Client: Which surface of the target does this antibody cover?

The target is a DUF2007 domain-containing protein: MMTTISETTVWQRNLASVIRSGLIDRAEVVELRGLHAVVGIYKDGSYSAPLAKYSERRRAEDAVAIVHRLAEPAALVEAN

The starting binder is an antibody Fv: VH: QVQLVQSGAEVKKPGASVKVSCKASGYTFSLSQINWVRQAPGQGLEWMGDIIPLTGNTQYDKKFQGRVTMTRDTSISTAYMELSRLRSDDTAVYYCARLLVDNPRGVSLDVWGQGTTVTVSS VL: DIQMTQSPSFLSASVGDRVTITCRASQGYLYSLAWYQQKPEKAPKRLIYAVSSLQSGVPSRFSGSGSGTEFTLTISSLQPEDFATYYCQQGGRGSETFGQGTKLEIK

A model of the two together, with the target as the first chain:
């Protein structure tokens, strides 16, 4: 049996939890050292350190989208 | 108050290993990046590598690749740097420093540990 | 990798002098350049980040400027406590890279 937990999956869930807690507002992609880095944005607009780095911008953007989706509150149950 | 406190001075023989600790306080450790920088006596600052505590991901300067290992324990907000197969020219002060993103395209080291002197002598 | 070259490596000056230290990058696409002050047997202290932003608590006589490949640290009126070694550092491209340092001594 292979363990399916990956570095990207674990950190994405952890960052989503930090966003849900209100410590940081959101994640964004910035250009650092020739790579595309994921950072957290604090309520005052300042940046966290780089939390992940990618050679392709699309992969960094996909990671941010996953983090935000994981941070969303549970959807309301519709009456219909 | 943001602070990085390092382990005490070490004296080692050639061929041994040393492990330096760097304990962070006053901020969220998992949202940081810790850099390790050394300084030989009378010399300048030399970047060794970094670690991202959230993921454990590391990057090492090629000079140290294969001899250095950077790790962390997020439960005690502590980073570690281990240098193996020590030589006399590894005698230096070893610093940890916190990386901040200054703007969307740049970084710098805003808070430094006090340094750990490692002496390698026969 | 980016090489950072400081000049001068050594500078002798008097209290009250205006001092300028230069840092040149081997590549011109830098958005982040920091300056650090280091006194003997002490850790470096950040003075300037993002080329020209002054670290909180640093006296206004310190200023940073530059773009492209050339950056400067200026001390407008040197004080006795400013005698130290100064390092530039780039962090926006490649690995972290420090200049070789500029030692500033009292004349």
């Amino acid at each position: 049996m292979m363990t399916t937990i990956s570095e990207t999956t674990v950190w994405q869930r952890n960052l989503a939890s930090v966003i849900r807690s209100g410590l940081i507002d959101r994640a964004e992609v910035v250009e650092l050292r020739g790579l595309h880095a994921v950072v957290g944005i604090y309520k005052d607009g300042s940046y966290s350190a780089p939390l992940a780095k990618y050679s392709e911008r699309r992969r960094a953007e996909d990671a941010v989208a996953i983090v935000h989706r994981l941070a969303e509150p549970a959807a309301l149950v519709e009456a219909n | 108050q943001v602070q990085l406190v390092q382990s005490g001075a070490e004296v080692k023989k050639p061929g041994a290993s040393v492990k330096v600790s760097c304990k962070a306080s006053g901020y969220t450790f998992s949202l940081s990046q810790i850099n390790w920088v050394r300084q030989a006596p009378g010399q300048g600052l030399e970047w060794m590598g970094d670690i991202i505590p959230l993921t454990g991901n590391t990057q090492y300067d090629k000079k140290f690749q294969g001899r250095v290992t950077m790790t962390r324990d997020t439960s005690i907000s502590t980073a570690y740097m281990e240098l193996s197969r020590l030589r006399s020219d590894d005698t230096a002060v070893y610093y940890c420093a916190r990386l901040l993103v200054d703007n969307p395209r740049g970084v710098s080291l805003d808070v430094w540990g006090q340094g750990t002197t490692v002496t390698v002598s026969s | 990798d980016i090489q950072m070259t400081q000049s001068p490596s050594f500078l002798s000056a008097s209290v009250g002098d205006r001092v300028t230290i230069t840092c040149r990058a081997s590549q011109g696409y830098l958005y982040s350049l920091a300056w650090y002050q280091q006194k003997p047997e002490k850790a470096p202290k950040r003075l300037i980040y993002a080329v020209s932003s002054l670290q909180s608590g640093v006296p206004s006589r310190f200023s940073g400027s530059g773009s492209g490949t050339e950056f400067t640290l200026t001390i407008s009126s040197l004080q006795p406590e400013d005698f130290a070694t100064y390092y530039c550092q780039q962090g926006g491209r490649g690995s972290e890279t420090f200049g070789q340092g500029t030692k500033l001594e009292i004349k």

Consultant: It covers a largely hydrophobic surface made of helix, strand and loop. On the heavy chain (HC), Leu31 in CDR-H1 rests against target Leu23, Tyr42 and Leu51 and forms a backbone hydrogen bond with target Ala49. CDR-H2 covers target Trp11 and Leu51, while CDR-H3 lies across target Leu32, Tyr47, Ala49 and Pro50. The light chain (LC) starts with little contact. Numbering is sequential along each chain. All the structures and binding effects discussed here are computed, not measured.

Client: Call the best design so far the template. What does round 1 do to it, with HC Q33E/I52M/R105K and LC G94Y?

Consultant: Predicted binding is far weaker, so the starting design remains the template. HC Ile52 sits against target Leu51, HC Gln33 and Arg105 only graze the target, and LC Gly94 has no stable contact. The variant cannot be placed reliably, which leaves no new contacts to examine, and no single edit can be blamed.

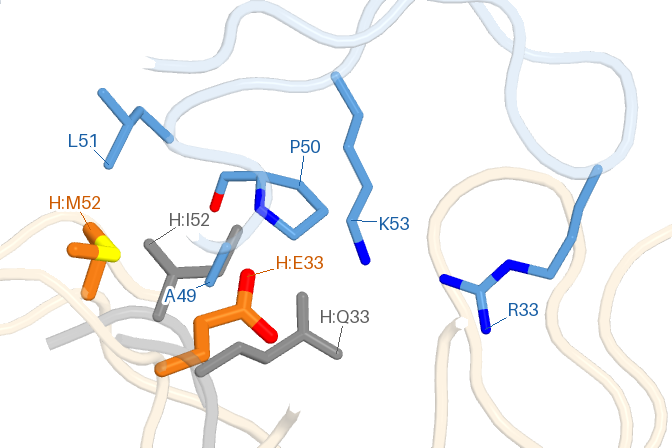
HC I52M/Q33E near target Ala49, Pro50, Leu51 and Lys53, with old side chains in gray, new ones in orange and target residues in blue. Dashes in these pictures mark polar contacts in a single prediction; only those that persist from model to model count as bonds in the text.

Client: What about round 2, HC S30L/T55I/V101L?

Consultant: That is a predicted gain, and it becomes the template. HC Val101 lies against target Tyr47, Ala49 and Pro50, whereas the longer leucine spans target Tyr47 and Leu32. HC Ile55 keeps threonine's contact with target Trp11 but offers the ring a wholly nonpolar side chain. HC Leu30, like the serine, only brushes target Leu51, although neighbouring HC Leu31 now reaches target Val18. Better hydrophobic coverage is a plausible reason, but the credit belongs to the set.

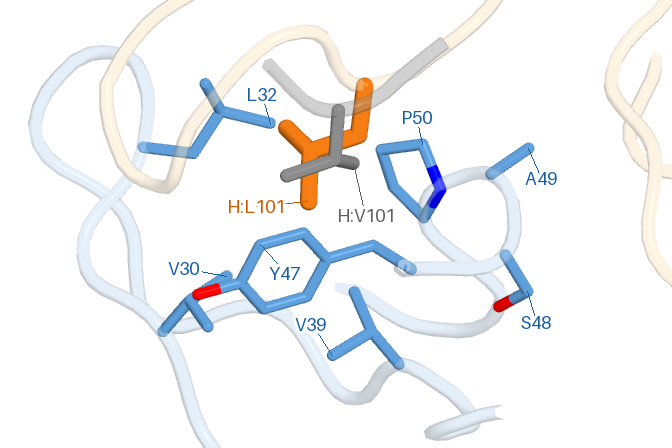
HC V101L beside target Leu32, Tyr47, Ala49 and Pro50.

Client: Round 3 is LC S53N. How does it fare?

Consultant: It is expected to hurt, and it is dropped. Neither serine nor asparagine at this CDR-L2 position makes lasting contact with the target, so the contacts do not explain the result.

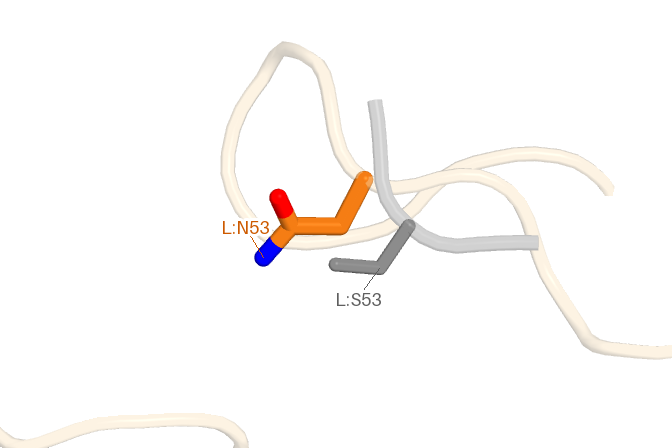
LC S53N, with no target residue close enough to be drawn.

Client: And HC Q33I/I52W/P104Q in round 4?

Consultant: Predicted affinity is much lower, so the template stands. There, HC Ile52 meets target Leu51, HC Pro104 leans on target Val30 and Tyr47, and HC Gln33 skims target Ala49, Pro50 and Lys53. The variant has no dependable bound structure. Tryptophan might crowd target Leu51, or losing proline might loosen CDR-H3, but these possibilities cannot be separated.

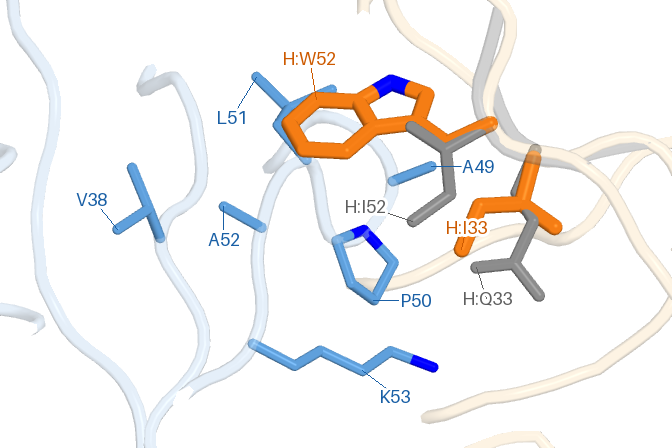
HC I52W/Q33I laid onto the earlier design's pose, near target Ala49, Pro50, Leu51 and Lys53.

Client: What happens with LC S32D in round 5?

Consultant: The edit is predicted to weaken binding and is not kept. The serine in CDR-L1 has no steady partner, while aspartate forms a salt bridge and a backbone hydrogen bond with target Arg33. Those contacts look favorable and do not account for the loss. One possibility is that stripping water from the charges costs more than pairing them returns in this template.

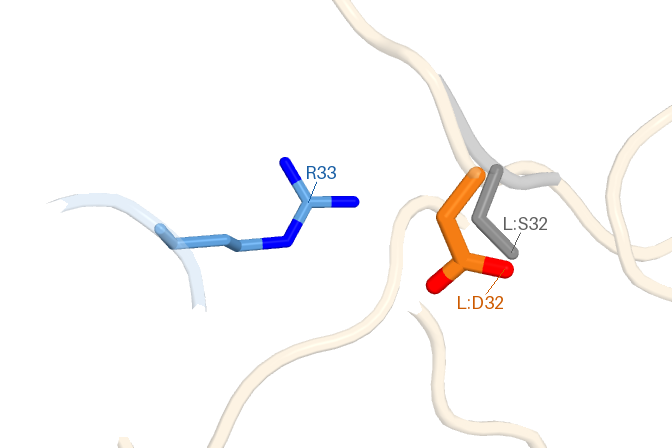
LC S32D next to target Arg33.

Client: Round 6 combines HC S32D/I55Y/L101I. What is the result?

Consultant: A large predicted loss, which leaves the template unchanged. HC Ser32 lightly touches target Ala49, HC Ile55 rests on target Trp11, and HC Leu101 bridges target Leu32 and Tyr47. With the edits, the binder's position is uncertain. A new charge, a bulkier ring and a side chain branching nearer the backbone could each disturb this nonpolar surface, but none is tested alone.

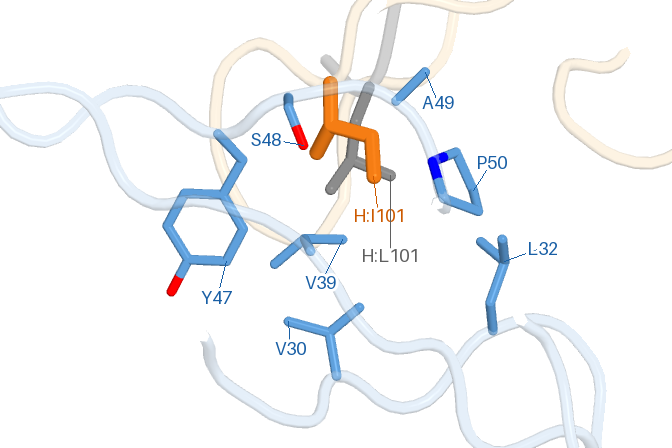
HC L101I among target Val30, Leu32, Val39 and Tyr47.

Client: How does HC I52M do by itself in round 7?

Consultant: Predicted binding is much weaker, and the template keeps isoleucine. That residue sits against target Leu51, while the methionine variant yields no trustworthy complex. Both side chains are hydrophobic, but methionine is longer, unbranched and more flexible. This particular template may rely on the firmer shape of isoleucine.

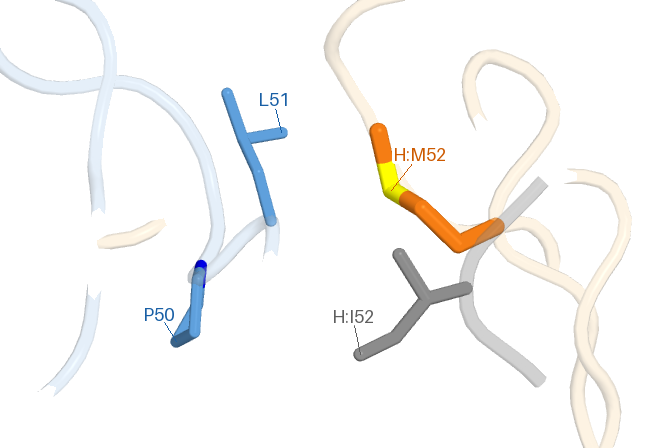
HC I52M beside target Pro50 and Leu51.

Client: Round 8 brings HC L54V/L99Y/R105S with LC G91K. What follows?

Consultant: The combination is expected to hurt badly and is discarded. In the template, HC Leu54 nestles among target Trp11, Leu15 and Leu51, and HC Leu99 covers target Pro50. HC Arg105 grazes target Glu31 and Leu32, and LC Gly91 is just within reach of target Arg33. The new contacts cannot be read with confidence. Valine may fall short, tyrosine may crowd, or lysine may repel target Arg33.

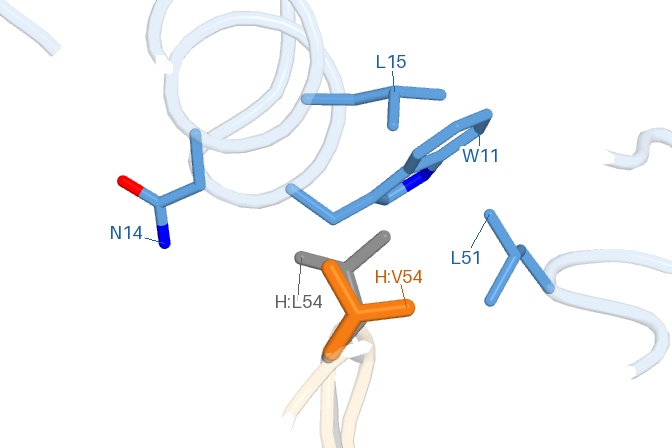
HC L54V laid onto the earlier design's pose, with target Trp11, Asn14, Leu15 and Leu51.

Client: How does LC G94Y do by itself in round 9?

Consultant: It is predicted to strengthen binding and joins the template. Glycine makes no stable contact, whereas tyrosine extends from CDR-L3 onto target Leu35, probably burying more nonpolar surface. The interface also shifts elsewhere. HC Leu54 gains target Asn14, HC Val107 gains target Pro50, and LC Tyr29 settles against target Arg33, while HC Leu31 leaves target Leu23 and HC Leu99 leaves target Pro50. The same edit is part of round 1, so a losing combination can contain a useful change.

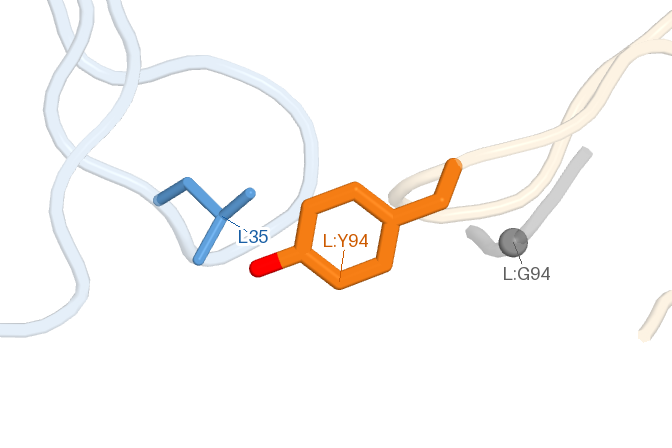
LC G94Y beside target Leu35, with the old binder laid onto the new pose.

Client: And LC Y94V in round 10?

Consultant: Predicted affinity is lower, so tyrosine stays. Valine does not hold the contact with target Leu35, and the template's hydrogen bonds from LC Ser32 and Gly92 to target Arg33 disappear as well. Being hydrophobic seems insufficient here. The results for glycine, valine and tyrosine together suggest that reach matters.

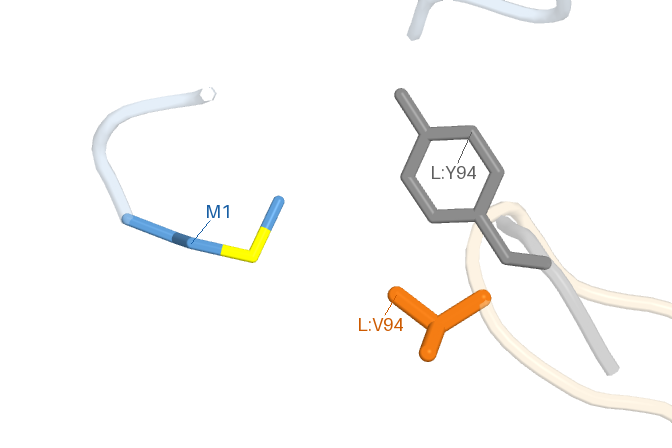
LC Y94V with target Met1, the old binder laid onto the new pose.

Client: Round 11 pairs HC I52M with LC Y29F/S32D/S95T. How does that compare?

Consultant: Predicted binding is stronger, and all four edits enter the template. LC Asp32 replaces serine's hydrogen bond to target Arg33 with a salt bridge and close packing. LC Phe29 lies against that arginine as tyrosine does, while LC Thr95 gives up serine's backbone hydrogen bond and only brushes it. HC Met52 retains the contact with target Leu51. Elsewhere, HC Thr28 gains target Tyr42, HC Leu31 gains target Ser48, and HC Gln33 hydrogen bonds to the backbone of target Pro50.

HC I52M and LC S32D are each predicted losses when made alone on an earlier template, so their effects appear to depend on context. LC Tyr94 or the accompanying edits may seat the binder in a way that accommodates them, but this round isolates no cause.

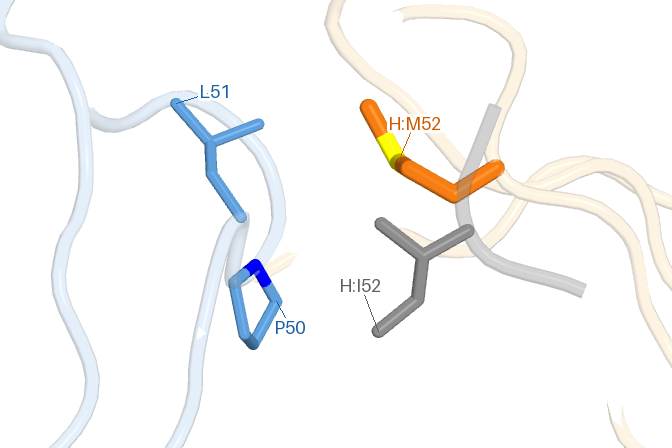
HC I52M with target Pro50 and Leu51.

Client: What does HC S32N/L54W/D102F do in round 12?

Consultant: It is predicted to weaken binding greatly, and the template holds. HC Ser32 and Asp102 have only glancing contacts, with target Ala49 and Tyr47 respectively. HC Leu54 is more involved, fitting against target Trp11 and Asn14 with a backbone hydrogen bond to the latter. Tryptophan may be too large beside that helix, though with three edits and no reliable placement this is only an inference.

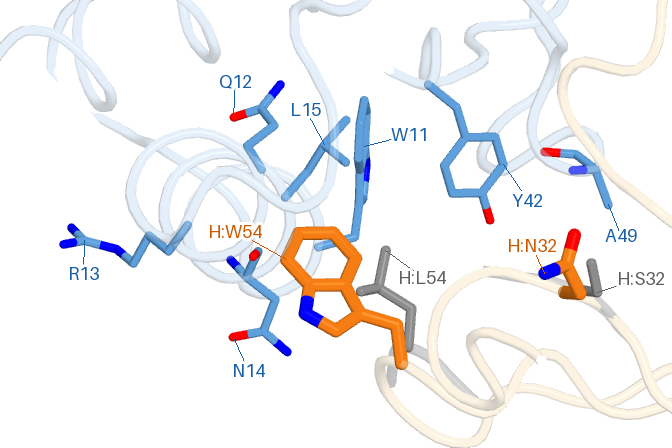
HC L54W/S32N laid onto the earlier design's pose, near target Trp11, Asn14, Tyr42 and Ala49.

Client: Round 13 is HC L101V with LC F29Y/D32N. What is predicted?

Consultant: Far lower predicted affinity, so none of these is carried forward. In the template, HC Leu101 meets target Tyr47, and LC Phe29 and Asp32 both engage target Arg33. No convincing bound arrangement emerges for the variant. Neutral asparagine cannot keep the salt bridge, and valine shortens the reach of CDR-H3. Either could matter, although HC Val101 and LC Tyr29 both occur in earlier templates.

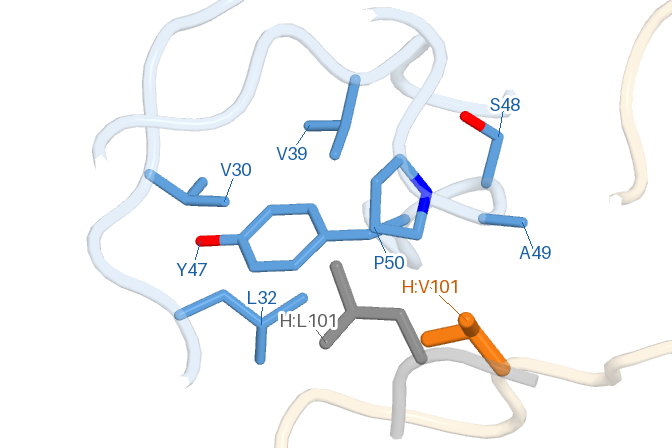
HC L101V near target Leu32, Tyr47, Ala49 and Pro50.

Client: What about HC V107A in round 14?

Consultant: This is a predicted loss, and valine is retained. Alanine trades valine's packing on target Leu32 for a backbone hydrogen bond to target Arg33. HC Leu101 picks up target Leu32, but HC Gln33 and Leu54 lose their hydrogen bonds to target Pro50 and Asn14, and HC Ile55 leaves target Val10. Valine's bulk may help position the wider interface.

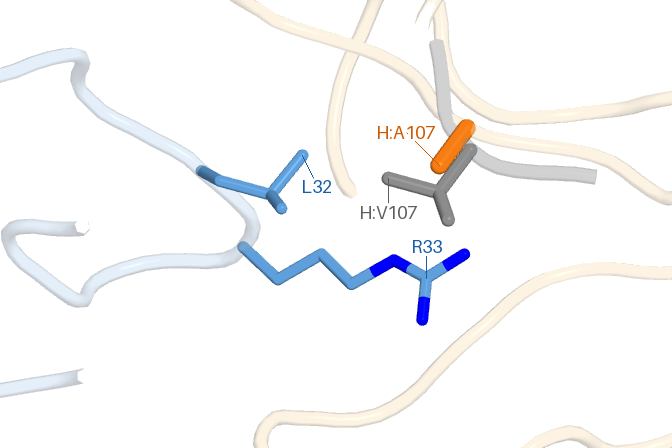
HC V107A beside target Leu32 and Arg33.

Client: And HC Q33A in round 15?

Consultant: It is expected to hurt, so the template keeps glutamine. Alanine's side chain cannot hydrogen bond to the backbone of target Pro50 and merely grazes target Ala49. The hydrogen bond from HC Leu54 to target Asn14 and the contact of HC Ile55 with target Val10 also go. Glutamine's length and amide probably help hold the neighbouring loop against the target.

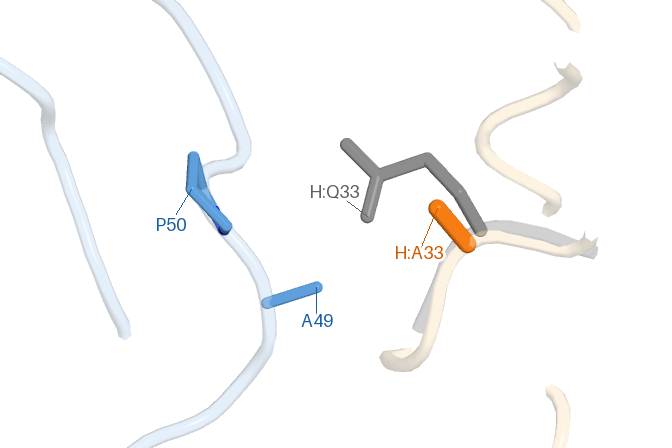
HC Q33A next to target Ala49 and Pro50.

Client: Which design is best overall?

Consultant: The template from round 11, whose predicted binding is far stronger than the starting design's and whose interface is modelled with confidence. It carries HC S30L/I52M/T55I/V101L and LC Y29F/S32D/G94Y/S95T.

Its sequence is: VH: QVQLVQSGAEVKKPGASVKVSCKASGYTFLLSQINWVRQAPGQGLEWMGDIMPLIGNTQYDKKFQGRVTMTRDTSISTAYMELSRLRSDDTAVYYCARLLLDNPRGVSLDVWGQGTTVTVSS VL: DIQMTQSPSFLSASVGDRVTITCRASQGFLYDLAWYQQKPEKAPKRLIYAVSSLQSGVPSRFSGSGSGTEFTLTISSLQPEDFATYYCQQGGRYTETFGQGTKLEIK

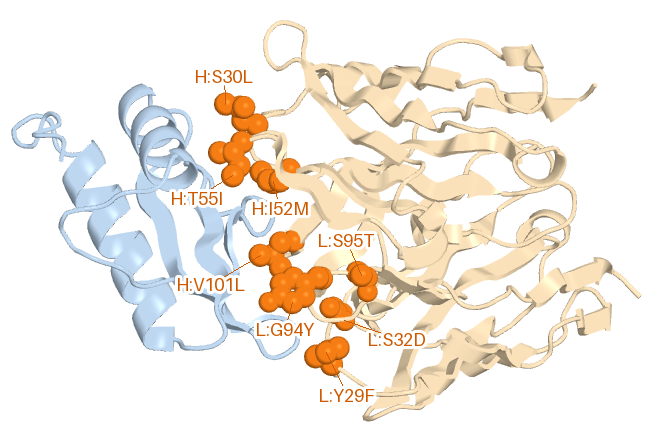
The whole final complex, with the target in pale blue, the binder in pale orange and side chains that differ from the start as orange spheres.

Client: What does this target want from a binder?

Consultant: The predictions favor medium-sized hydrophobic side chains over its nonpolar surface. HC Leu31 and Met52 cover target Leu51, HC Leu54 and Ile55 cover target Trp11, HC Leu101 meets target Tyr47, and HC Val107 meets target Leu32. Among them, HC Gln33 supplies a polar side chain long enough to reach the backbone of target Pro50.

On the light chain, they favor a large side chain such as LC Tyr94 against target Leu35 and Lys53. Target Arg33 is surrounded by the ring of LC Phe29, the negative charges of LC Asp32 and Glu96, and the backbone of LC Gly92. Single edits give the clearest support for HC Gln33, HC Val107 and LC Tyr94, so avoid shrinking those.

Combinations that put large aromatics at HC positions 52, 54 or 55 all bring large predicted losses, though none isolates the ring as the cause. The predictions favor HC Met52 and LC Asp32 only alongside the other final edits, so avoid transferring either alone, however attractive its contacts look.